Scientist: The target is a DUF3310 domain-containing protein from Adlercreutzia: MKNYGLARKISACDITTGEETEFVTAPAAYMQAKLWCGKHLKGIDEDVVGAYENYAWMYFGARLAGKSEELGLPPELTREGIDEMSERLAIYFDAVEEGDLPLAKSGASKKK

The starting antibody Fv, numbered sequentially along each chain, is: VH: EVQLVESGGGLVQPGGSLRLSCAASGFDFRLNAIHWVRQAPGKGLEWVASIRALSGSTSYADSVKGRFTISADTSKNTAYLQMNSLRAEDTAVYYCARLQRVGTIRGLLINAFDYWGQGTLVTVSS VL: DIQMTQSPSSLSASVGDRVTITCRASQSIYDDLAWYQQKPGKAPKLLIYSASNLESGVPSRFSGSRSGTDFTLTISSLQPEDFATYYCQQTYSPSRPTFGQGTKVEIK

The two are predicted to dock like this:
């Protein structure tokens, strides 16, 4: 199994319908999430900060994977937007496997 | 208070079947994954199966694939492990465990089992 | 699957000793490793997640560290209640979790 750095496979599941949307995060998503969290989560309760970080990672990962519209994500991320996402989307992170990745150079490994 | 309680273990002959239950309380069952992890007498921990309760998405260890089926009933806050075609090597204490989803500063994920049941013994013997 | 090689398989120690247990992953898993303690007849208990973070209620004499694919659990001053079996588990792939073989810590 190849290790693809900070890439993860995310599954976002709509709590009401049970429908899953699955995508692989680009490494840039982790960096964007970390920068956003450093700017917007200062002073937040340590017991909940991890949940906000996970949804931020999902948000930027979905954006870079072209899944924002499918998941109903807002054009800009806010703390209130994460509260809304956490009420309707359950998220899971997993290792990236070779069959999960787009083709190199093309960036379009998934079939359309 | 988070609690997981297994039941349904017992003595069964090779080729037989048992159904284990994992009753969960104290957390939103729909927003979590439930795993079965077993431990043969005097041996280490072996992962068996997982389910994401809401979507029904499942995963199985190769040693049980095709023989065991994990399921969940979110209305009862309960996961199940249907074990068919049991073999002597399936003899173990079976634990259910909750996958902790809260991340930390580094890695953003925990993905560790923060709560375990007390286990239920399955003995497969002639 | 990601293999976790844990060593030693057992060790003997006295109360007050510093104890070190290691776990090696067959590939990079970053900091995605958990440590569990299990006493006879009991379920495993989470001690450490993300390689170095103590779970709530775990004594500060427990610590974890990482160097590449090598992970270490350290007990700085062993107490009578610490005689148990310890397991590592990679948390990088939660859909196919794998455990180390375990390390039994016994009274010398």
């Amino acid at each position: 199994m190849k290790n693809y750095g900070l890439a993860r496979k995310i599954s976002a599941c709509d709590i009401t319908t049970g429908e899953e949307t699955e995508f692989v995060t680009a490494p840039a998503a982790y960096m964007q999430a970390k920068l956003w969290c450093g700017k917007h989560l200062k002073g937040i309760d340590e017991d909940v900060v991890g949940a906000y970080e996970n949804y931020a990672w999902m948000y930027f990962g979905a954006r870079l994977a072209g899944k924002s519209e499918e998941l109903g994500l807002p054009p800009e991320l806010t703390r209130e937007g994460i509260d809304e996402m956490s009420e309707r989307l359950a998220i899971y992170f997993d290792a990236v496997e070779e069959g999960d990745l787009p083709l190199a150079k093309s960036g379009a490994s998934k079939k359309k | 208070e988070v609690q997981l309680v297994e039941s349904g273990g017992g003595l069964v002959q090779p080729g037989g079947s048992l159904r284990l239950s994992c009753a969960a309380s104290g957390f939103d069952f729909r927003l979590n994954a439930i795993h079965w992890v077993r431990q043969a007498p005097g041996k280490g921990l072996e992962w068996v199966a997982s389910i994401r309760a809401l979507s029904g998405s499942t995963s199985y260890a190769d040693s049980v694939k095709g023989r065991f089926t994990i399921s969940a009933d979110t209305s009862k806050n309960t996961a199940y492990l249907q074990m068919n075609s049991l073999r002597a090597e399936d003899t173990a204490v079976y634990y259910c465990a909750r996958l902790q989803r809260v991340g930390t500063i580094r890695g953003l994920l925990i993905n560790a089992f923060d709560y375990w049941g007390q286990g239920t013994l399955v003995t497969v013997s002639s | 699957d990601i293999q976790m090689t844990q060593s030693p398989s057992s060790l003997s120690a006295s109360v007050g000793d510093r104890v070190t247990i290691t776990c090696r992953a067959s590939q990079s898993i970053y900091d995605d490793l958990a440590w569990y303690q299990q006493k006879p007849g009991k379920a495993p208990k989470l001690l450490i997640y993300s390689a170095s973070n103590l779970e709530s209620g775990v004594p500060s004499r427990f610590s974890g560290s990482r160097s590449g694919t090598d992970f270490t659990l350290t007990i700085s001053s062993l107490q009578p209640e610490d005689f148990a079996t310890y397991y590592c588990q990679q948390t990088y792939s939660p859909s196919r979790p794998t455990f180390g073989q375990g390390t039994k810590v016994e009274i010398k």

All structures and effects here are computed, with each outcome reflecting how a predicted interface is rated rather than any measurement.

What happens with H:Leu31→Ile/H:Ile105→Thr, in the heavy chain?

Colleague: H:Leu31, in CDR-H1, rests against the target's Ile15, while H:Ile105, in CDR-H3, has no lasting contact. The pair brings a predicted gain and becomes the template. H:Ile31 reaches Ala90 as well as Ile15, H:Thr105 grazes Glu46, Val49 and Glu53, and H:Arg101 gains a hydrogen bond to the Ile91 backbone. Isoleucine may fit that nonpolar patch better, but either substitution could be responsible.

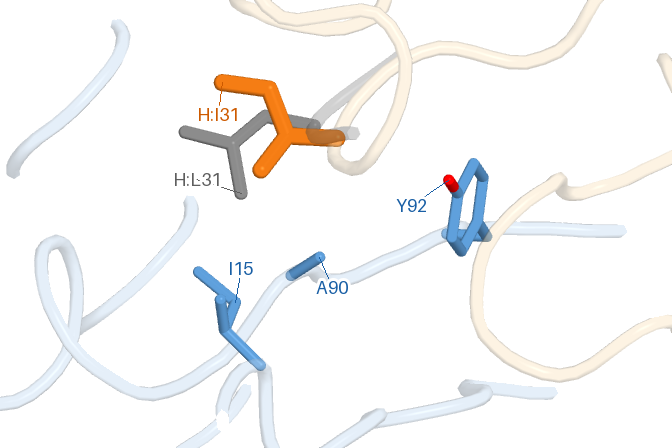
H:Leu31→Ile beside target Ile15, Ala90 and Tyr92, with the old side chain gray, the new one orange and target residues blue. Dashes in these pictures mark polar contacts in a single prediction; a bond that most other predictions lack is treated as absent in the text.

Scientist: What about H:Arg52→Tyr?

Colleague: This CDR-H2 arginine forms a salt bridge with Glu20, hydrogen-bonds to Ser11 and lies against Tyr92 of the target. The modelled interface deteriorates sharply. The mutant has no reliable pose to inspect, but tyrosine cannot supply the positive charge that probably anchors this loop at Glu20.

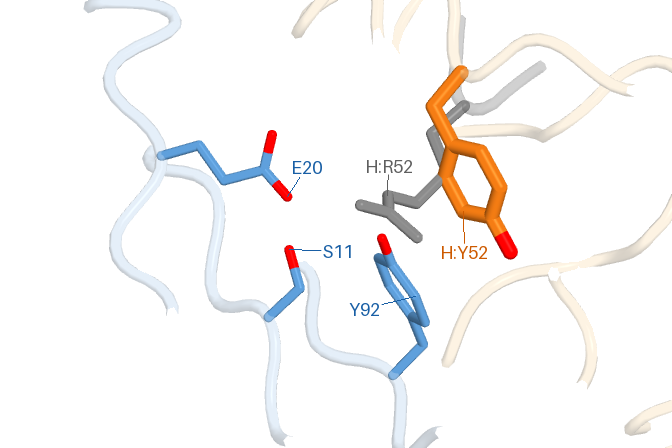
H:Arg52→Tyr with target Ser11, Glu20 and Tyr92.

Scientist: And H:Arg30→Leu?

Colleague: H:Arg30, in CDR-H1, only brushes Ile15. The result is a predicted loss. Leucine finds no stable contact, although light-chain L:Tyr30 picks up the target's Leu6. These small changes don't explain the outcome.

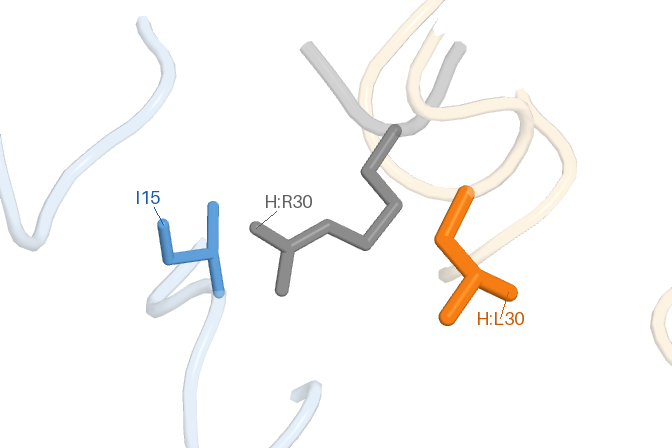
H:Arg30→Leu near target Ile15.

Scientist: What does L:Pro94→Ile do?

Colleague: The proline, in CDR-L3, sits against the target's Asp94. The modelled interface improves, and this mutant becomes the template. Isoleucine contacts both Tyr92 and Asp94, and its backbone hydrogen-bonds to Asp94. The pose shifts: H:Arg101 trades its bond to Ile91 for bonds to the Ser86 and Leu89 backbones and leans on Ala90, while L:Ser28 releases Asn3. Replacing proline frees a backbone NH and adds nonpolar reach, and both plausibly help.

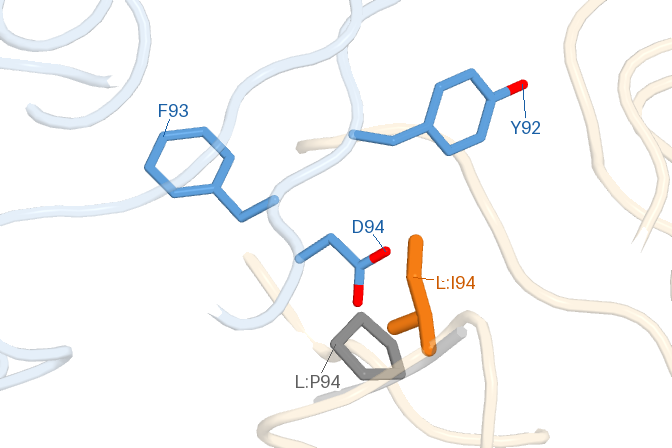
L:Pro94→Ile with target Tyr92, Phe93 and Asp94.

Scientist: How does L:Ser95→Pro fare next door?

Colleague: L:Ser95 hydrogen-bonds to Asp94 through both its backbone and its side chain. There is a large predicted loss, and no dependable pose emerges. Proline has neither a hydroxyl nor a backbone NH to offer the carboxylate, and it may also distort the loop.

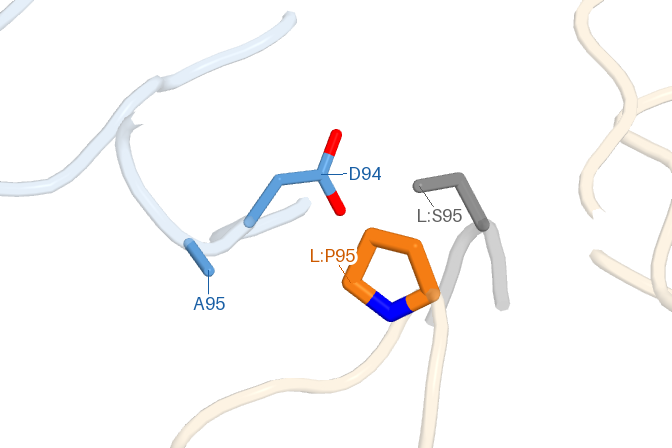
L:Ser95→Pro with target Asp94 and Ala95.

Scientist: What about L:Ser50→Thr?

Colleague: This CDR-L2 serine lies against Lys2, bonds to it through its own backbone, and hydrogen-bonds to Tyr4. The prediction is essentially unchanged, so the template stays. Threonine holds no persistent contact, and L:Tyr30 slips off Asn3. These contacts with the target's N-terminal loop apparently contribute little.

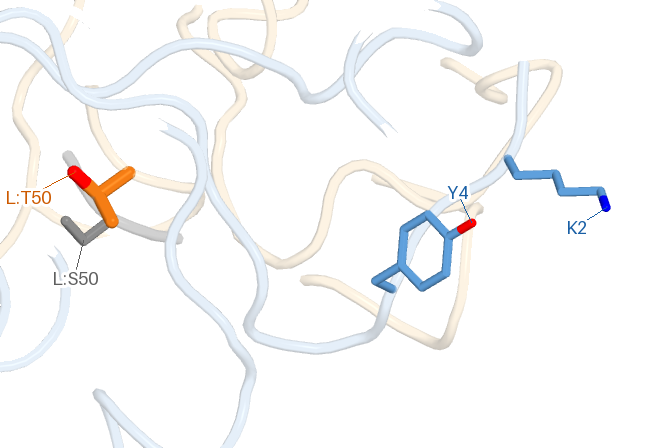
L:Ser50→Thr with target Lys2 and Tyr4.

Scientist: Back in the heavy chain, what does H:Ile31→Asn do?

Colleague: In the template, H:Ile31 touches Ile15 and Ala90, and its backbone hydrogen-bonds to Tyr92. The modelled interface holds about level, and isoleucine stays. Asparagine keeps the Ile15 contact and the backbone bond but loses Ala90, while H:Val102 leaves Tyr92. The position seems not to require a hydrophobic side chain, which cautions against crediting isoleucine alone for the first gain.

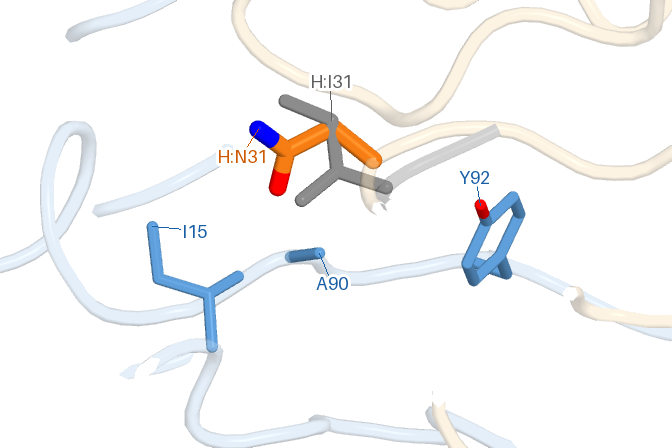
H:Ile31→Asn with target Ile15, Ala90 and Tyr92.

Scientist: And its neighbour, H:Asn32→Arg?

Colleague: H:Asn32 just skims the target's Tyr92. Neither a gain nor a loss is predicted, so it isn't adopted. Arginine also only skims Tyr92, but the pose moves. H:Leu108 gains Glu53 and H:Leu109 gains Arg8 and Trp57, while H:Arg101 loses Leu89, Ala90 and Tyr92. These exchanges may roughly cancel.

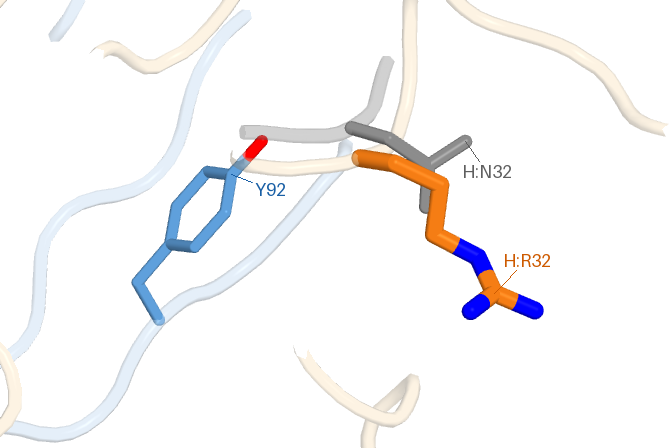
H:Asn32→Arg near target Tyr92.

Scientist: What comes of H:Leu99→Pro?

Colleague: H:Leu99, at the base of CDR-H3, makes only glancing contact with Tyr92. Here the modelled interface deteriorates. Proline has no regular contact, H:Arg101 loses its bonds to the Ser86 and Leu89 backbones, and H:Arg52 loses Ser11. Proline's constrained backbone probably disturbs how the loop is presented.

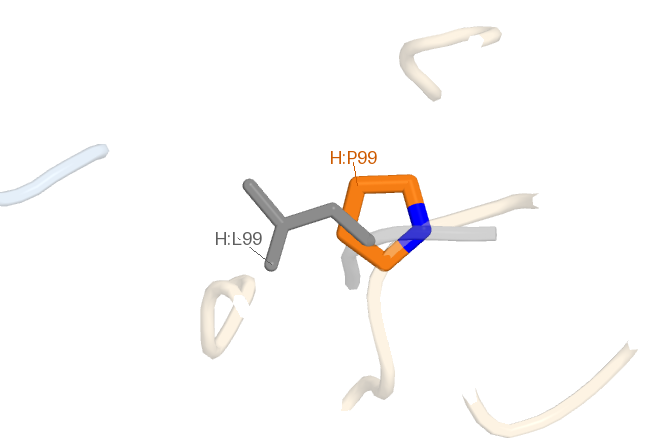
H:Leu99→Pro, with no target residue close enough to be drawn.

Scientist: What about L:Ser52→Asn/L:Tyr92→Ile?

Colleague: L:Ser52, in CDR-L2, hydrogen-bonds to Lys2. L:Tyr92, in CDR-L3, rests on Arg8 and Ala95, bonds to both through its backbone, and also bonds to the Val96 backbone. The predicted outcome is about even, leaving the template in place. Asparagine still bonds to Lys2, and isoleucine keeps its packing and backbone pairing with Ala95 but gives up Arg8 and Val96. L:Tyr30 gains Leu6, while H:Arg101 and H:Val102 lose bonds to the target backbone. The retained Ala95 pairing may matter more than the ring, though the two substitutions could mask each other.

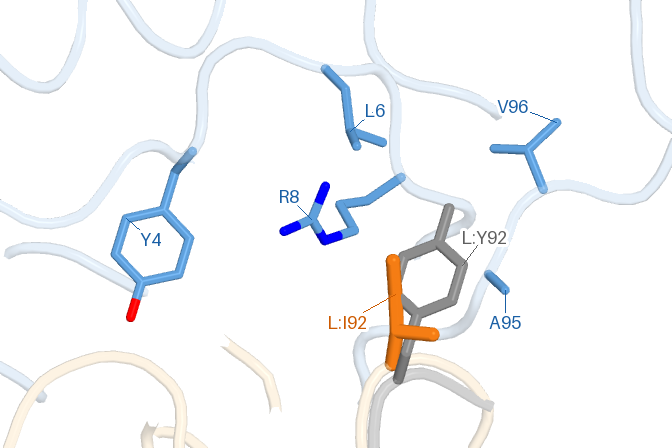
L:Tyr92→Ile with target Tyr4, Leu6, Arg8, Ala95 and Val96.

Scientist: How does H:Arg101→Tyr/H:Asn111→Gln turn out?

Colleague: Both lie in CDR-H3. H:Arg101 hydrogen-bonds to Tyr55 and the Ser86 and Leu89 backbones, and lies against Ala90 and Tyr92. H:Asn111 bonds to the Phe93 backbone. This mutant gives a predicted loss. Glutamine preserves the Phe93 bond, whereas tyrosine keeps the packing but none of arginine's hydrogen bonds. Elsewhere, H:Arg52 loses Ser11, L:Tyr30 loses Asn3 and L:Tyr92 loses Val96. Removing arginine's long, hydrogen-donating side chain is the likelier cause, but neither substitution is tested alone.

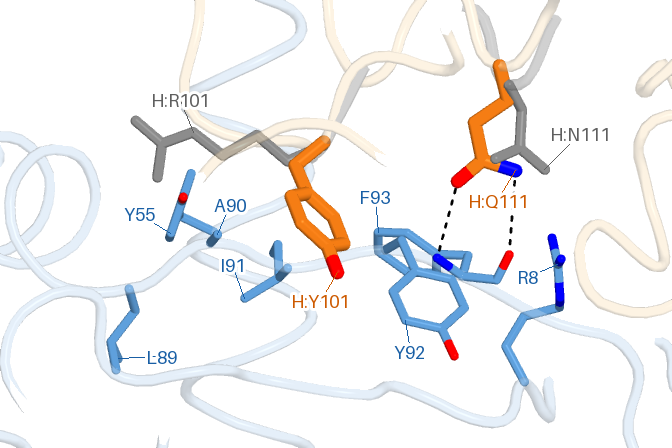
H:Arg101→Tyr/H:Asn111→Gln with target Arg8, Tyr55, Leu89, Ala90, Ile91, Tyr92 and Phe93.

Scientist: And L:Ile94→Arg?

Colleague: L:Ile94 nestles against the target's Tyr92 and Asp94, with a backbone hydrogen bond to the latter. A large loss is predicted. Arginine retains that bond but loses the packing and forms no salt bridge with Asp94. H:Arg101 also lets go of Leu89, H:Asn111 of Phe93, and L:Tyr30 of Asn3. Taken with the proline result, this suggests the site prefers a compact nonpolar side chain on a backbone that can donate a hydrogen bond.

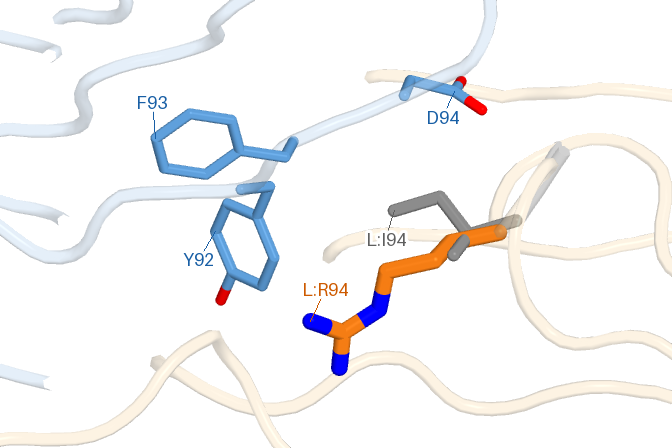
L:Ile94→Arg with target Tyr92, Phe93 and Asp94.

Scientist: What does H:Gly103→Ser do?

Colleague: This CDR-H3 glycine lightly touches Ala51 and Tyr55 on a target helix. The modelled interface improves, making this the new template. Serine touches them just as lightly, but H:Thr104 now settles against Tyr55 and Ser86, and H:Ser57 hydrogen-bonds to Glu20. The benefit looks indirect, perhaps because serine steadies a loop that glycine leaves flexible.

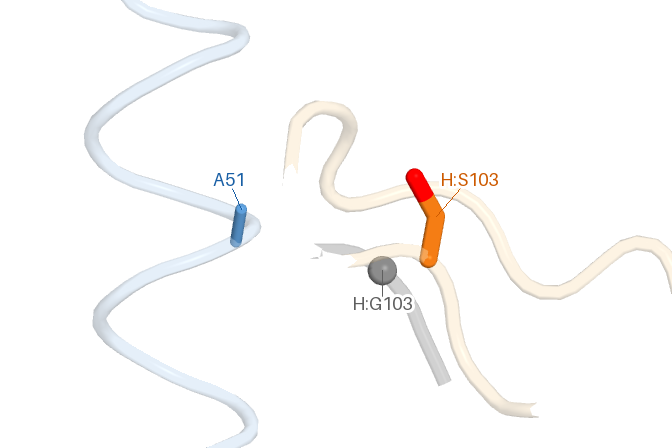
H:Gly103→Ser near target Ala51.

Scientist: What about H:Ser103→Tyr/L:Tyr30→Leu?

Colleague: H:Ser103 grazes Ala51 and Tyr55, and L:Tyr30, in CDR-L1, lies across Asn3, Tyr4 and Gly5. The modelled interface deteriorates severely, so the template stands. The pose shifts, with H:Tyr103 against Ile91 and L:Leu30 scarcely reaching Arg8. H:Ile31 loses Ala90, H:Leu54 loses Cys13 and H:Ser57 loses Glu20. The added ring may crowd CDR-H3, or the removed ring may loosen the hold on the N-terminal loop; the two effects cannot be separated.

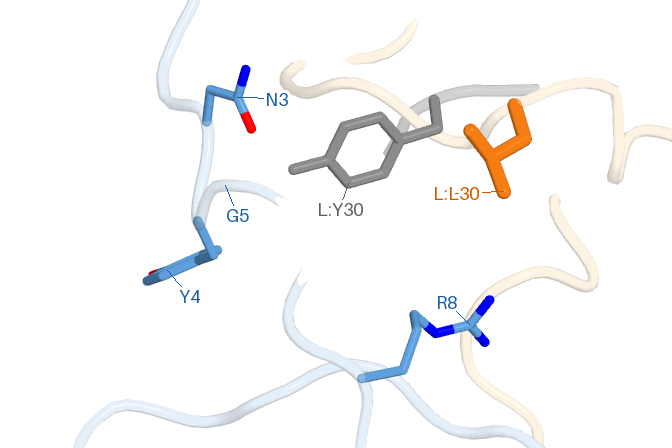
L:Tyr30→Leu with target Asn3, Tyr4, Gly5 and Arg8.

Scientist: Which design comes out best overall?

Colleague: The one carrying H:Leu31→Ile/H:Gly103→Ser/H:Ile105→Thr/L:Pro94→Ile. It shows a large predicted gain over the start, and its interface is modelled with confidence. Its sequence is: VH: EVQLVESGGGLVQPGGSLRLSCAASGFDFRINAIHWVRQAPGKGLEWVASIRALSGSTSYADSVKGRFTISADTSKNTAYLQMNSLRAEDTAVYYCARLQRVSTTRGLLINAFDYWGQGTLVTVSS VL: DIQMTQSPSSLSASVGDRVTITCRASQSIYDDLAWYQQKPGKAPKLLIYSASNLESGVPSRFSGSRSGTDFTLTISSLQPEDFATYYCQQTYSISRPTFGQGTKVEIK

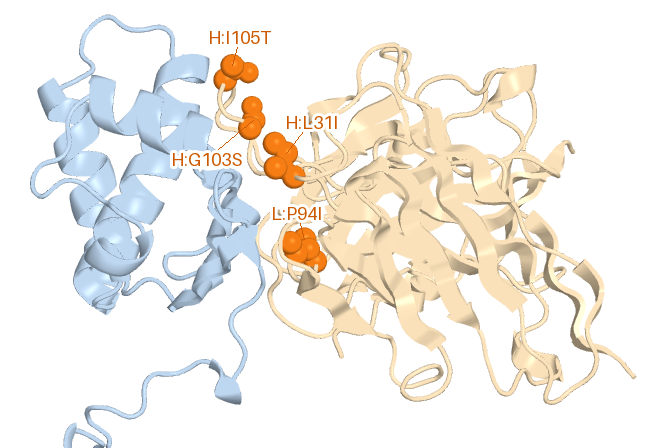
The whole final complex, with the target pale blue, the binder pale orange and side chains that differ from the start as orange spheres.

Scientist: So what does this target want from a binder?

Colleague: The predictions favor a grip along its strand from Leu89 to Asp94. H:Val102 pairs with the Ile91 backbone, H:Asn111 bonds to the Phe93 backbone, and H:Arg101 links the strand to Tyr55 and Ser86. Around the target's Tyr92 and Asp94, they favor a branched nonpolar residue at L:94 and a small hydrogen-bond donor at L:95, both with a free backbone NH.

Glu20 suits the positive charge of H:Arg52, supported by the hydroxyls of H:Ser55 and H:Ser57, while H:Leu54 covers Cys13, Ile15 and Gly18. Serine is preferred to glycine at H:103. The light chain meets the N-terminal loop with L:Tyr30 and pairs L:Asp32 with Arg8. H:31, H:32 and L:50 tolerate the alternatives tried, as do L:52 and L:92 together.

The predictions argue against proline at L:94, L:95 or H:99, arginine at L:94, tyrosine at H:52 and leucine at H:30. Tyrosine at H:101 or H:103 and leucine at L:30 are also suspect, though each appears only alongside another substitution.